# A nanobody against an alphaproteobacterial endonuclease

The surface our nanobody covers on this endonuclease is mostly helical. It carries several arginines and acidic side chains, along with a phenylalanine, a valine and two tryptophans.

The target: MAREYFVYILASQRNGTLYVGVTSDLSRRVWEHREGSSSGFTRKYGVTRLVCYESFQDIGDAIRREKVLKRWRRVWKLELIEAENPQWLDLYETLNC

The starting nanobody: QVQLVESGGGLVQAGGSLRLSCAASGRTFNIASMGWFRQAPGKEREFVAAISLVFGRTYYADSVKGRFTISRDNAKNTVYLQMNSLKPEDTAVYYCAASDMPDSSDNTGDYDYWGQGTQVTVSS

The two are predicted to dock like this:
Amino acid sequence: MAREYFVYILASQRNGTLYVGVTSDLSRRVWEHREGSSSGFTRKYGVTRLVCYESFQDIGDAIRREKVLKRWRRVWKLELIEAENPQWLDLYETLNC
Amino acid sequence: QVQLVESGGGLVQAGGSLRLSCAASGRTFNIASMGWFRQAPGKEREFVAAISLVFGRTYYADSVKGRFTISRDNAKNTVYLQMNSLKPEDTAVYYCAASDMPDSSDNTGDYDYWGQGTQVTVSS
């Protein structure tokens, strides 16, 4: 049985406040952020746009990736986002297709 | 738990060429940059070349620019150092290094993982 785990980045807007998280259910977790029923940080700063995510088969690997990304300088996170999503599109819309 | 294994070292005549390889294995998903350093007897370990595996940027020490080329394979977990126009002063143990920081650095302290080294000897 294949399991997936996701490390993701939310943004409040283009070049805005960033939030890094990890989850086993990306669609549900991002929906919770958008509805304001998740962490206080993302609710307080309106950090709801899914701008980047990476998938993993192992929960330990995903947790380690999340920790590394949280330590990255902001400029590196911006470069990572723009390498794959230069328009800062909300990728949540494509998860439900 | 990352292992770096260098290969390709050896004895070569001045003016010759060698190609070094560094293969990363283990939990490599967080490796964001890799580089080569070298250490000659009685000298400090010095920067040679580095590549960002995330952004693709390459960097070279002035002493090797135009002669050495760092590159990577499509898997992004193996890097190569093509060394051309070798000189006796290039004689050293060459070490592969890797970091979870995506921008390359010439500081040894910025690298989390190190290989055991491979000897390159350039004779006149």
């Amino acid at each position: 049985m294949a399991r997936e785990y996701f490390v993701y980045i939310l943004a409040s807007q283009r070049n805005g406040t960033l939030y890094v998280g990890v989850t086993s259910d990306l669609s549900r977790r991002v929906w919770e952020h958008r509805e304001g029923s998740s962490s206080g940080f993302t609710r307080k700063y309106g950090v709801t746009r899914l701008v980047c995510y990476e998938s993993f088969q192992d929960i330990g690997d995903a947790i380690r990736r999340e920790k590394v990304l949280k330590r990255w300088r902001r400029v590196w996170k911006l470069e990572l986002i723009e390498a794959e999503n230069p328009q800062w599109l909300d990728l949540y819309e494509t998860l439900n297709c | 738990q990352v292992q770096l294994v260098e290969s390709g070292g050896g004895l070569v005549q001045a003016g010759g060429s060698l190609r070094l390889s560094c293969a990363a294995s283990g939990r490599t998903f967080n490796i964001a940059s890799m580089g080569w350093f070298r250490q000659a007897p009685g000298k400090e370990r010095e920067f040679v070349a580095a590549i960002s595996l995330v952004f693709g940027r390459t960097y070279y020490a002035d002493s090797v620019k135009g002669r050495f080329t760092i590159s990577r394979d499509n898997a992004k977990n193996t890097v190569y150092l093509q060394m051309n126009s070798l000189k006796p002063e290039d004689t050293a143990v060459y070490y592969c290094a890797a970091s979870d920081m995506p921008d390359s650095s010439d500081n040894t302290g910025d690298y989390d993982y190190w290989g055991q080294g491979t000897q390159v000897t350039v004779s006149s």

Residues are numbered sequentially along each chain, not by an antibody scheme. Every structure and outcome here is computed, and nothing is measured.

At the start, the binder's CDR1 loop faces the target's Phe56 and the stretch from Asp58 to Val68. CDR2 reaches Trp72, Trp76 and Glu79, while CDR3 runs from Val68 to Trp76. Each design mutates the best one so far, which we call the reference.

## 1. Val54 to Leu

We begin in CDR2, where the binder's Val54 rests against the target's Trp72. With Leu there, the design outperforms the start in silico. The contact partner is unchanged, but the longer side chain may fit the indole ring more snugly. This becomes the reference.

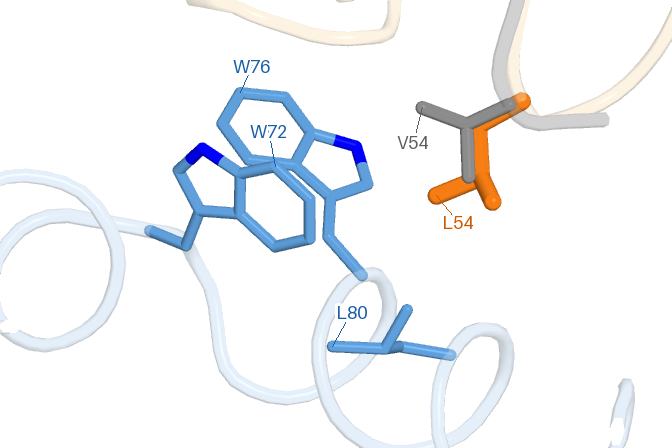
Val54 to Leu near Trp72, Trp76 and Leu80, with the old side chain gray, the new one orange and target residues blue. In every panel, a dashed line is a polar contact in that particular model; only those that persist from model to model count as bonds in the text.

## 2. Arg27 to Glu, Asp100 to Phe

The binder's Arg27 forms salt bridges with the target's Asp58 and Asp61, but sits near the like-charged Arg64. Asp100 touches Val68, pairs with Arg71 and hydrogen-bonds through its backbone to Trp72.

The result is a large predicted gain, and both mutations are carried forward. Glu27 lies against Arg64, Phe100 keeps the Val68 contact and the backbone bond, and the binder's Asn30 gains a hydrogen bond to the Arg64 backbone. Relieving repulsion and giving Val68 a nonpolar partner may outweigh the lost salt bridges, though we cannot divide the credit.

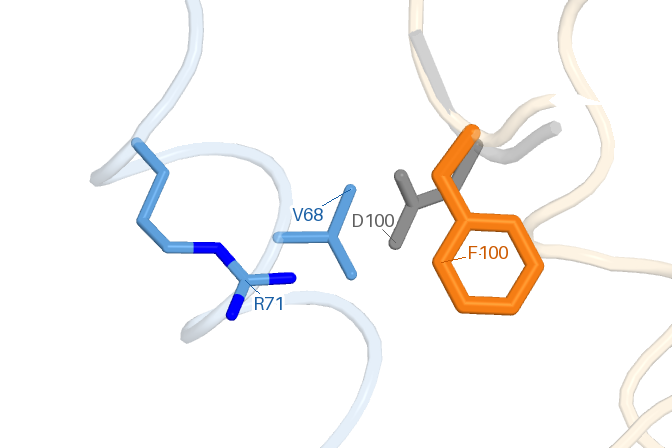
Asp100 to Phe beside the target's Val68 and Arg71.

## 3. Glu27 to Lys, Asn30 to Thr, Phe55 to Ile

Glu27 touches the target's Arg64, and Phe55 touches Glu79. Asn30 hydrogen-bonds to Arg65 and the Arg64 backbone while leaning on Val68.

This design underperforms the reference by a wide margin in silico. Lys27 restores the salt bridges to Asp58 and Asp61, and Ile55 still meets Glu79, but Thr30 only grazes Arg64. Losing the asparagine's hydrogen bonds is a plausible cause, although it is not isolated.

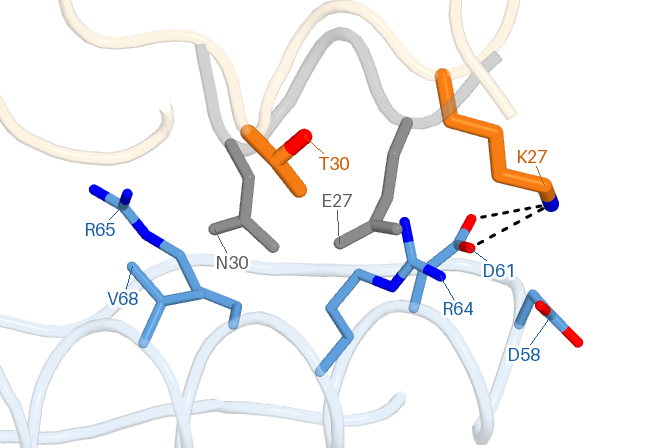
Asn30 to Thr and Glu27 to Lys, with the target's Asp58, Asp61, Arg64, Arg65 and Val68.

## 4. Asn30 to Asp, Pro102 to Phe

Here the hydrogen-bonding Asn30 changes along with Pro102, which nestles against the target's Trp72 and Trp76. The pair is predicted to be severely damaging, and no reliable binding arrangement emerges. Aspartate lacks the amide that can donate to a backbone carbonyl, and removing proline may loosen CDR3. Either could be responsible.

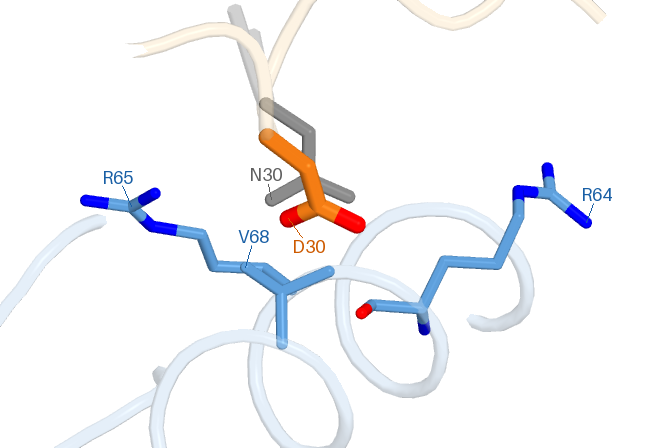
Asn30 to Asp, laid onto the earlier design's pose, near the target's Arg64, Arg65 and Val68.

## 5. Glu27 to Arg, Asn30 to Ser, Asp103 to Ala

Glu27 and Asn30 both contact the target's Arg64, while Asp103 touches and hydrogen-bonds to Trp76. We see a large predicted loss, with the binder's placement too uncertain to read contacts. Possibly the repulsion from Arg64 returns while the shorter side chains give up hydrogen bonds.

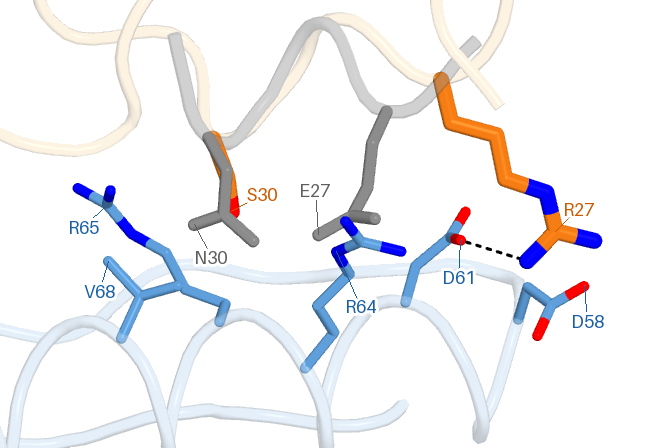
Glu27 to Arg and Asn30 to Ser, with the target's Asp58, Asp61, Arg64, Arg65 and Val68.

## 6. Phe29 to Lys, Asn30 to Asp, Met101 to Val

The binder's Phe29 sits among the target's Phe56, Asp61, Arg64 and Arg65, next to Asn30 and its hydrogen bonds. Met101 touches Trp76.

These mutations are predicted to impair binding greatly, and again the complex cannot be modelled with confidence. Lysine would put a positive charge among arginines, which may be costly. Every replacement of Asn30 so far accompanies a loss, but always alongside other mutations.

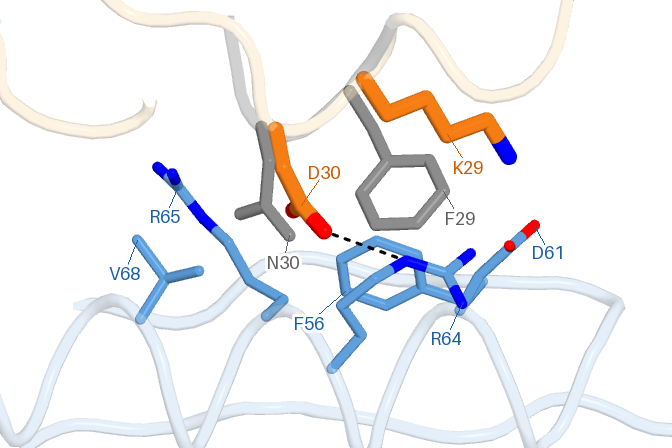
Phe29 to Lys and Asn30 to Asp, with the target's Phe56, Asp61, Arg64, Arg65 and Val68.

## 7. Ala32 to Gln, Phe55 to His, Asp103 to Tyr

Ala32 just brushes the target's Trp72, Phe55 lies against Glu79, and Asp103 hydrogen-bonds to Trp76. In silico, the combination underperforms badly.

Gln32 now presses on Trp72, while the binder's Leu54 trades that ring for Glu79. His55 still meets Glu79, and Tyr103 touches Trp76 without the hydrogen bond. Crowding around the tryptophans may be the trouble, and a new salt bridge from Glu27 to Arg64 does not compensate.

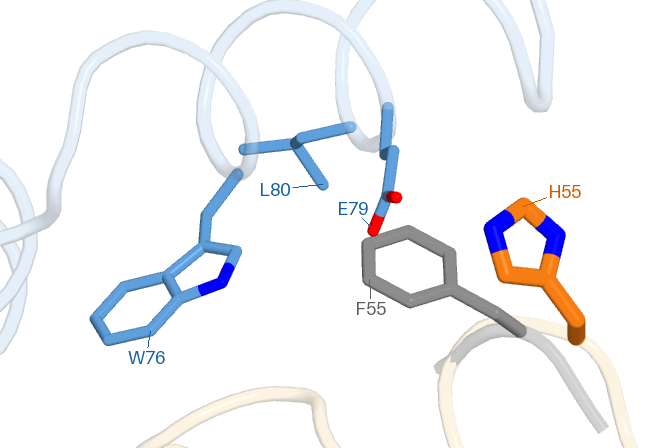
Phe55 to His near the target's Trp76, Glu79 and Leu80.

## 8. Phe100 to Trp

Phe100 covers the target's Val68 and makes a backbone hydrogen bond to Trp72. Enlarging it brings a large predicted loss.

Trp100 keeps both interactions and also lies against Arg71 and Trp72, while Glu27 gains a salt bridge to Arg64. However, Asn30 loses its bond to the Arg64 backbone. The bigger ring may nudge CDR1 out of position, so extra contact need not mean a better fit.

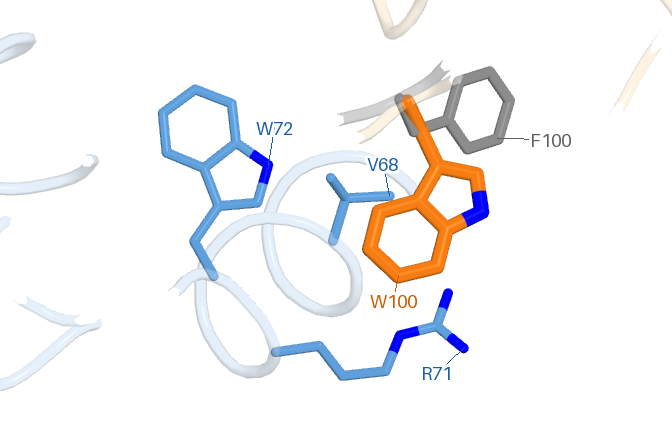
Phe100 to Trp beside the target's Val68, Arg71 and Trp72.

## 9. Phe29 to Tyr, Met101 to Phe, Asp103 to Asn

Phe29 contacts the target's Phe56, Asp61, Arg64 and Arg65. Met101 and Asp103 both touch Trp76, the latter with a hydrogen bond. This set is predicted to be advantageous and becomes the reference.

Tyr29 keeps its ring in place and adds hydrogen bonds to Asp61 and Arg64, plus a backbone bond with Arg65. Phe101 spreads across Arg71, Trp72 and Trp76, and Asn103 stays against Trp76 without the hydrogen bond. A hydroxyl among charged residues and a ring among tryptophans both make chemical sense, but neither is tested alone.

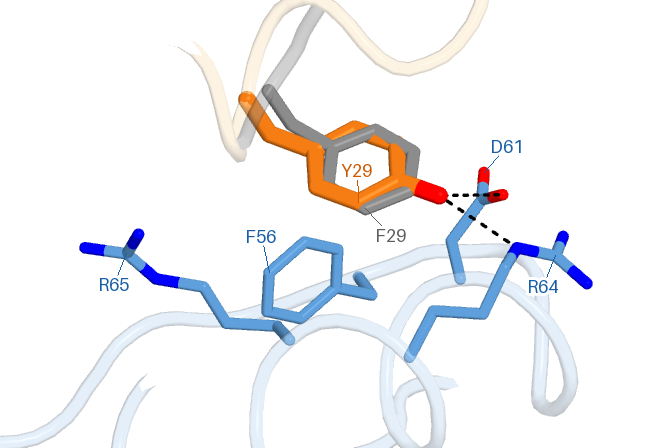
Phe29 to Tyr among the target's Phe56, Asp61, Arg64 and Arg65.

## 10. Asn103 to Ser

The binder's Asn103 rests on the target's Trp76. Shortening it is predicted to impair binding sharply. Ser103 still touches Trp76, but over in CDR1, Glu27 and Asn30 lose contacts with Arg64, and Tyr29 no longer lies against Arg65. The binder may shift as a whole, though the local contacts do not explain why.

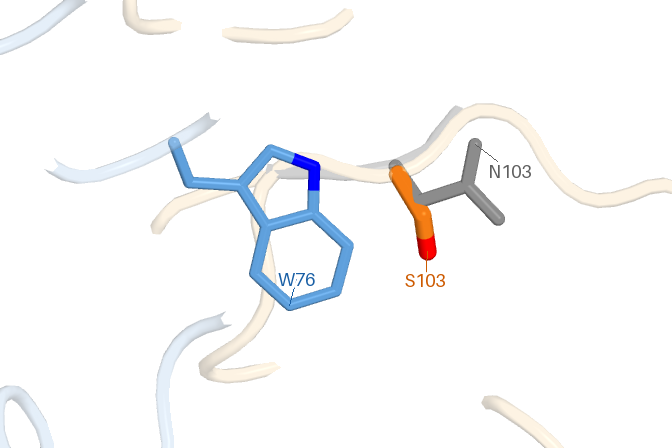
Asn103 to Ser beside the target's Trp76.

## 11. Gly109 to Ser

Gly109, in CDR3, has no lasting contact with the target. The mutation is predicted to be tolerated, without gain. Serine also stays clear, and the reference stands.

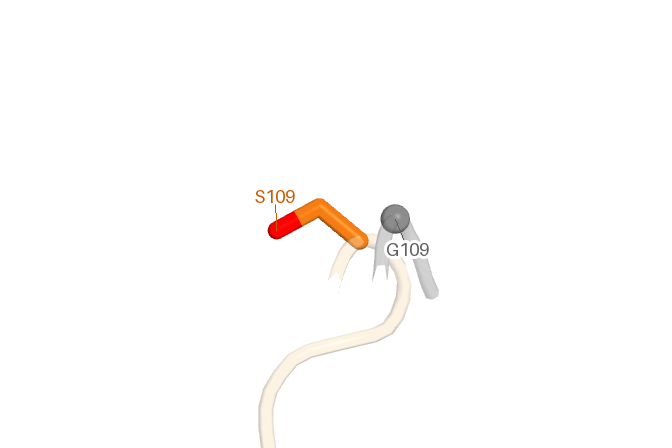
Gly109 to Ser, with no target residue close enough to draw.

## 12. Ser33 to Ala

Ser33, in CDR1, likewise has no regular partner on the target. Predicted binding is essentially unchanged. Alanine gains none either, so the hydroxyl seems dispensable here, and we keep the reference.

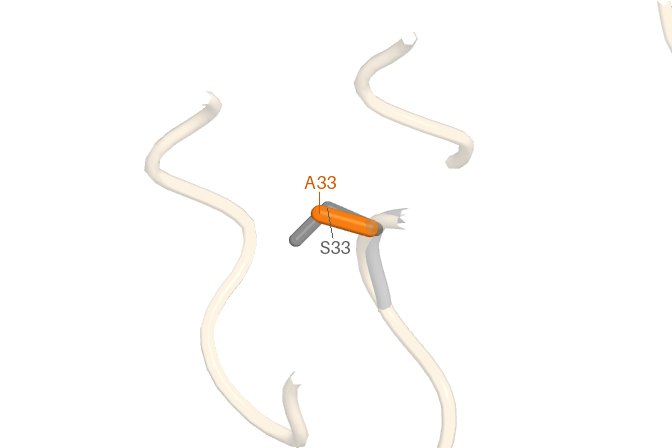
Ser33 to Ala, with no target residue in drawing range.

## 13. Thr108 to Pro

Thr108 lies in CDR3, off the interface. In silico, the design runs about level with the reference and is not adopted. Proline stays off the target too, and the loop apparently accommodates its rigidity.

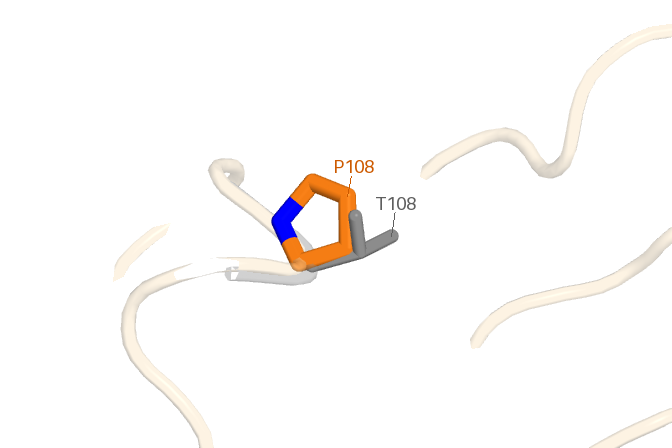
Thr108 to Pro, with no target residue near enough to show.

## 14. Thr58 to Ile

The binder's Thr58, in CDR2, does not consistently touch the target. We get neither a clear predicted gain nor a loss. Ile58 finds no partner, and Leu54 loses a contact with the target's Glu79 at no evident cost. The reference stays.

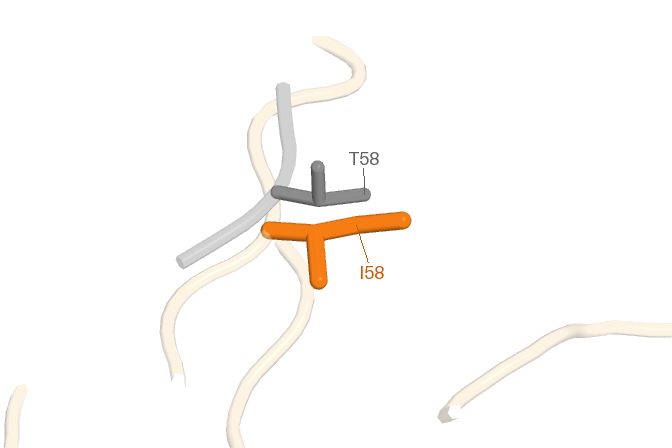
The binder's Thr58 to Ile, with no target residue close enough to draw.

## 15. Ser33 to Ala, Asn107 to Asp

Neither Ser33 nor CDR3's Asn107 holds a persistent contact with the target. Together, the mutations are predicted to be strongly damaging.

The new residues remain off the interface, yet Glu27 loses its contact with Arg64, and Asn30 its bond to that residue's backbone. Since Ala33 alone is neutral, suspicion falls on Asp107 or the pairing. Another negative charge might reshape the already acidic CDR3, but the contacts cannot establish that.

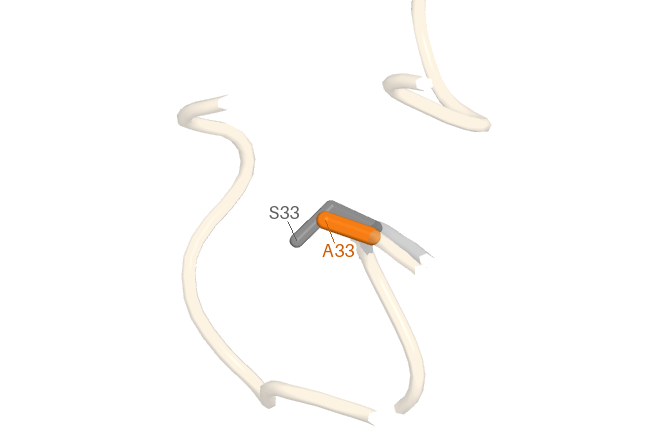
Ser33 to Ala, with no target residue near enough to show.

## 16. Thr58 to Ile, Gly109 to Ser

The binder's Thr58 and Gly109 both sit clear of the target. Changing them together is predicted to make little difference. Neither replacement engages the target, matching their separate results, and the reference stays.

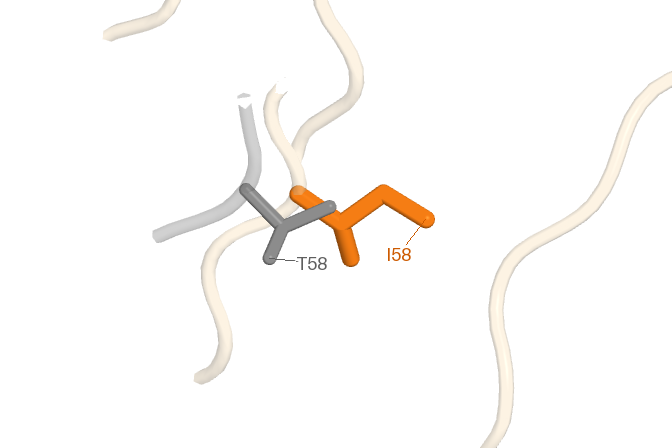
The binder's Thr58 to Ile, with no target residue in drawing range.

## What this target wants from a binder

The best is design 9, which far outperforms the start in silico and has a confidently predicted interface. It carries Glu27, Tyr29, Leu54, Phe100, Phe101 and Asn103.

Its sequence: QVQLVESGGGLVQAGGSLRLSCAASGETYNIASMGWFRQAPGKEREFVAAISLLFGRTYYADSVKGRFTISRDNAKNTVYLQMNSLKPEDTAVYYCAASFFPNSSDNTGDYDYWGQGTQVTVSS

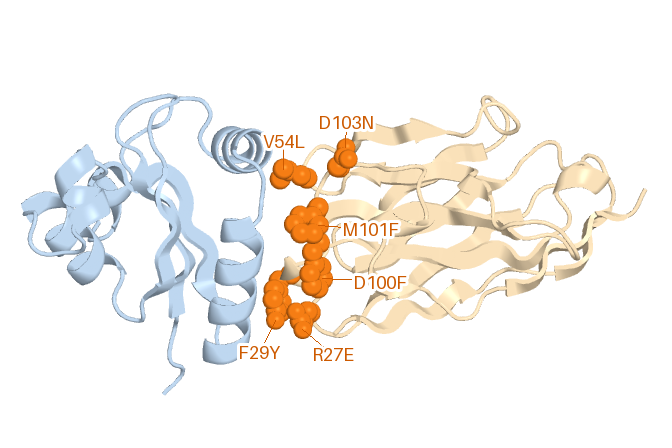
The final complex, with the target pale blue, the binder pale orange and side chains that differ from the start as orange spheres.

On the target's charged patch around Asp61, Arg64 and Arg65, the predictions favor an aromatic ring that can hydrogen-bond at binder position 29 and an asparagine amide at 30. The best designs have glutamate at 27, although that mutation is never isolated.

Across the target's Val68, Trp72 and Trp76, they favor nonpolar side chains of the right size: leucine at 54, phenylalanine at 100 and 101, and the original proline at 102. At 103, asparagine is preferred to serine. The binder's Phe55 contacts Glu79 and Ala83, and Arg57 keeps its salt bridge to Glu79.

The predictions argue against tryptophan at 100 and, less directly, against positive charge near the target's Arg64, replacing Asn30, or aspartate at 107. The substitutions tried at binder positions 33, 58, 108 and 109 individually offer no predicted benefit. Above all, they favor keeping CDR1's hydrogen bonds intact, since several losses coincide with Asn30 slipping from the Arg64 backbone, even when the mutation lies in another loop.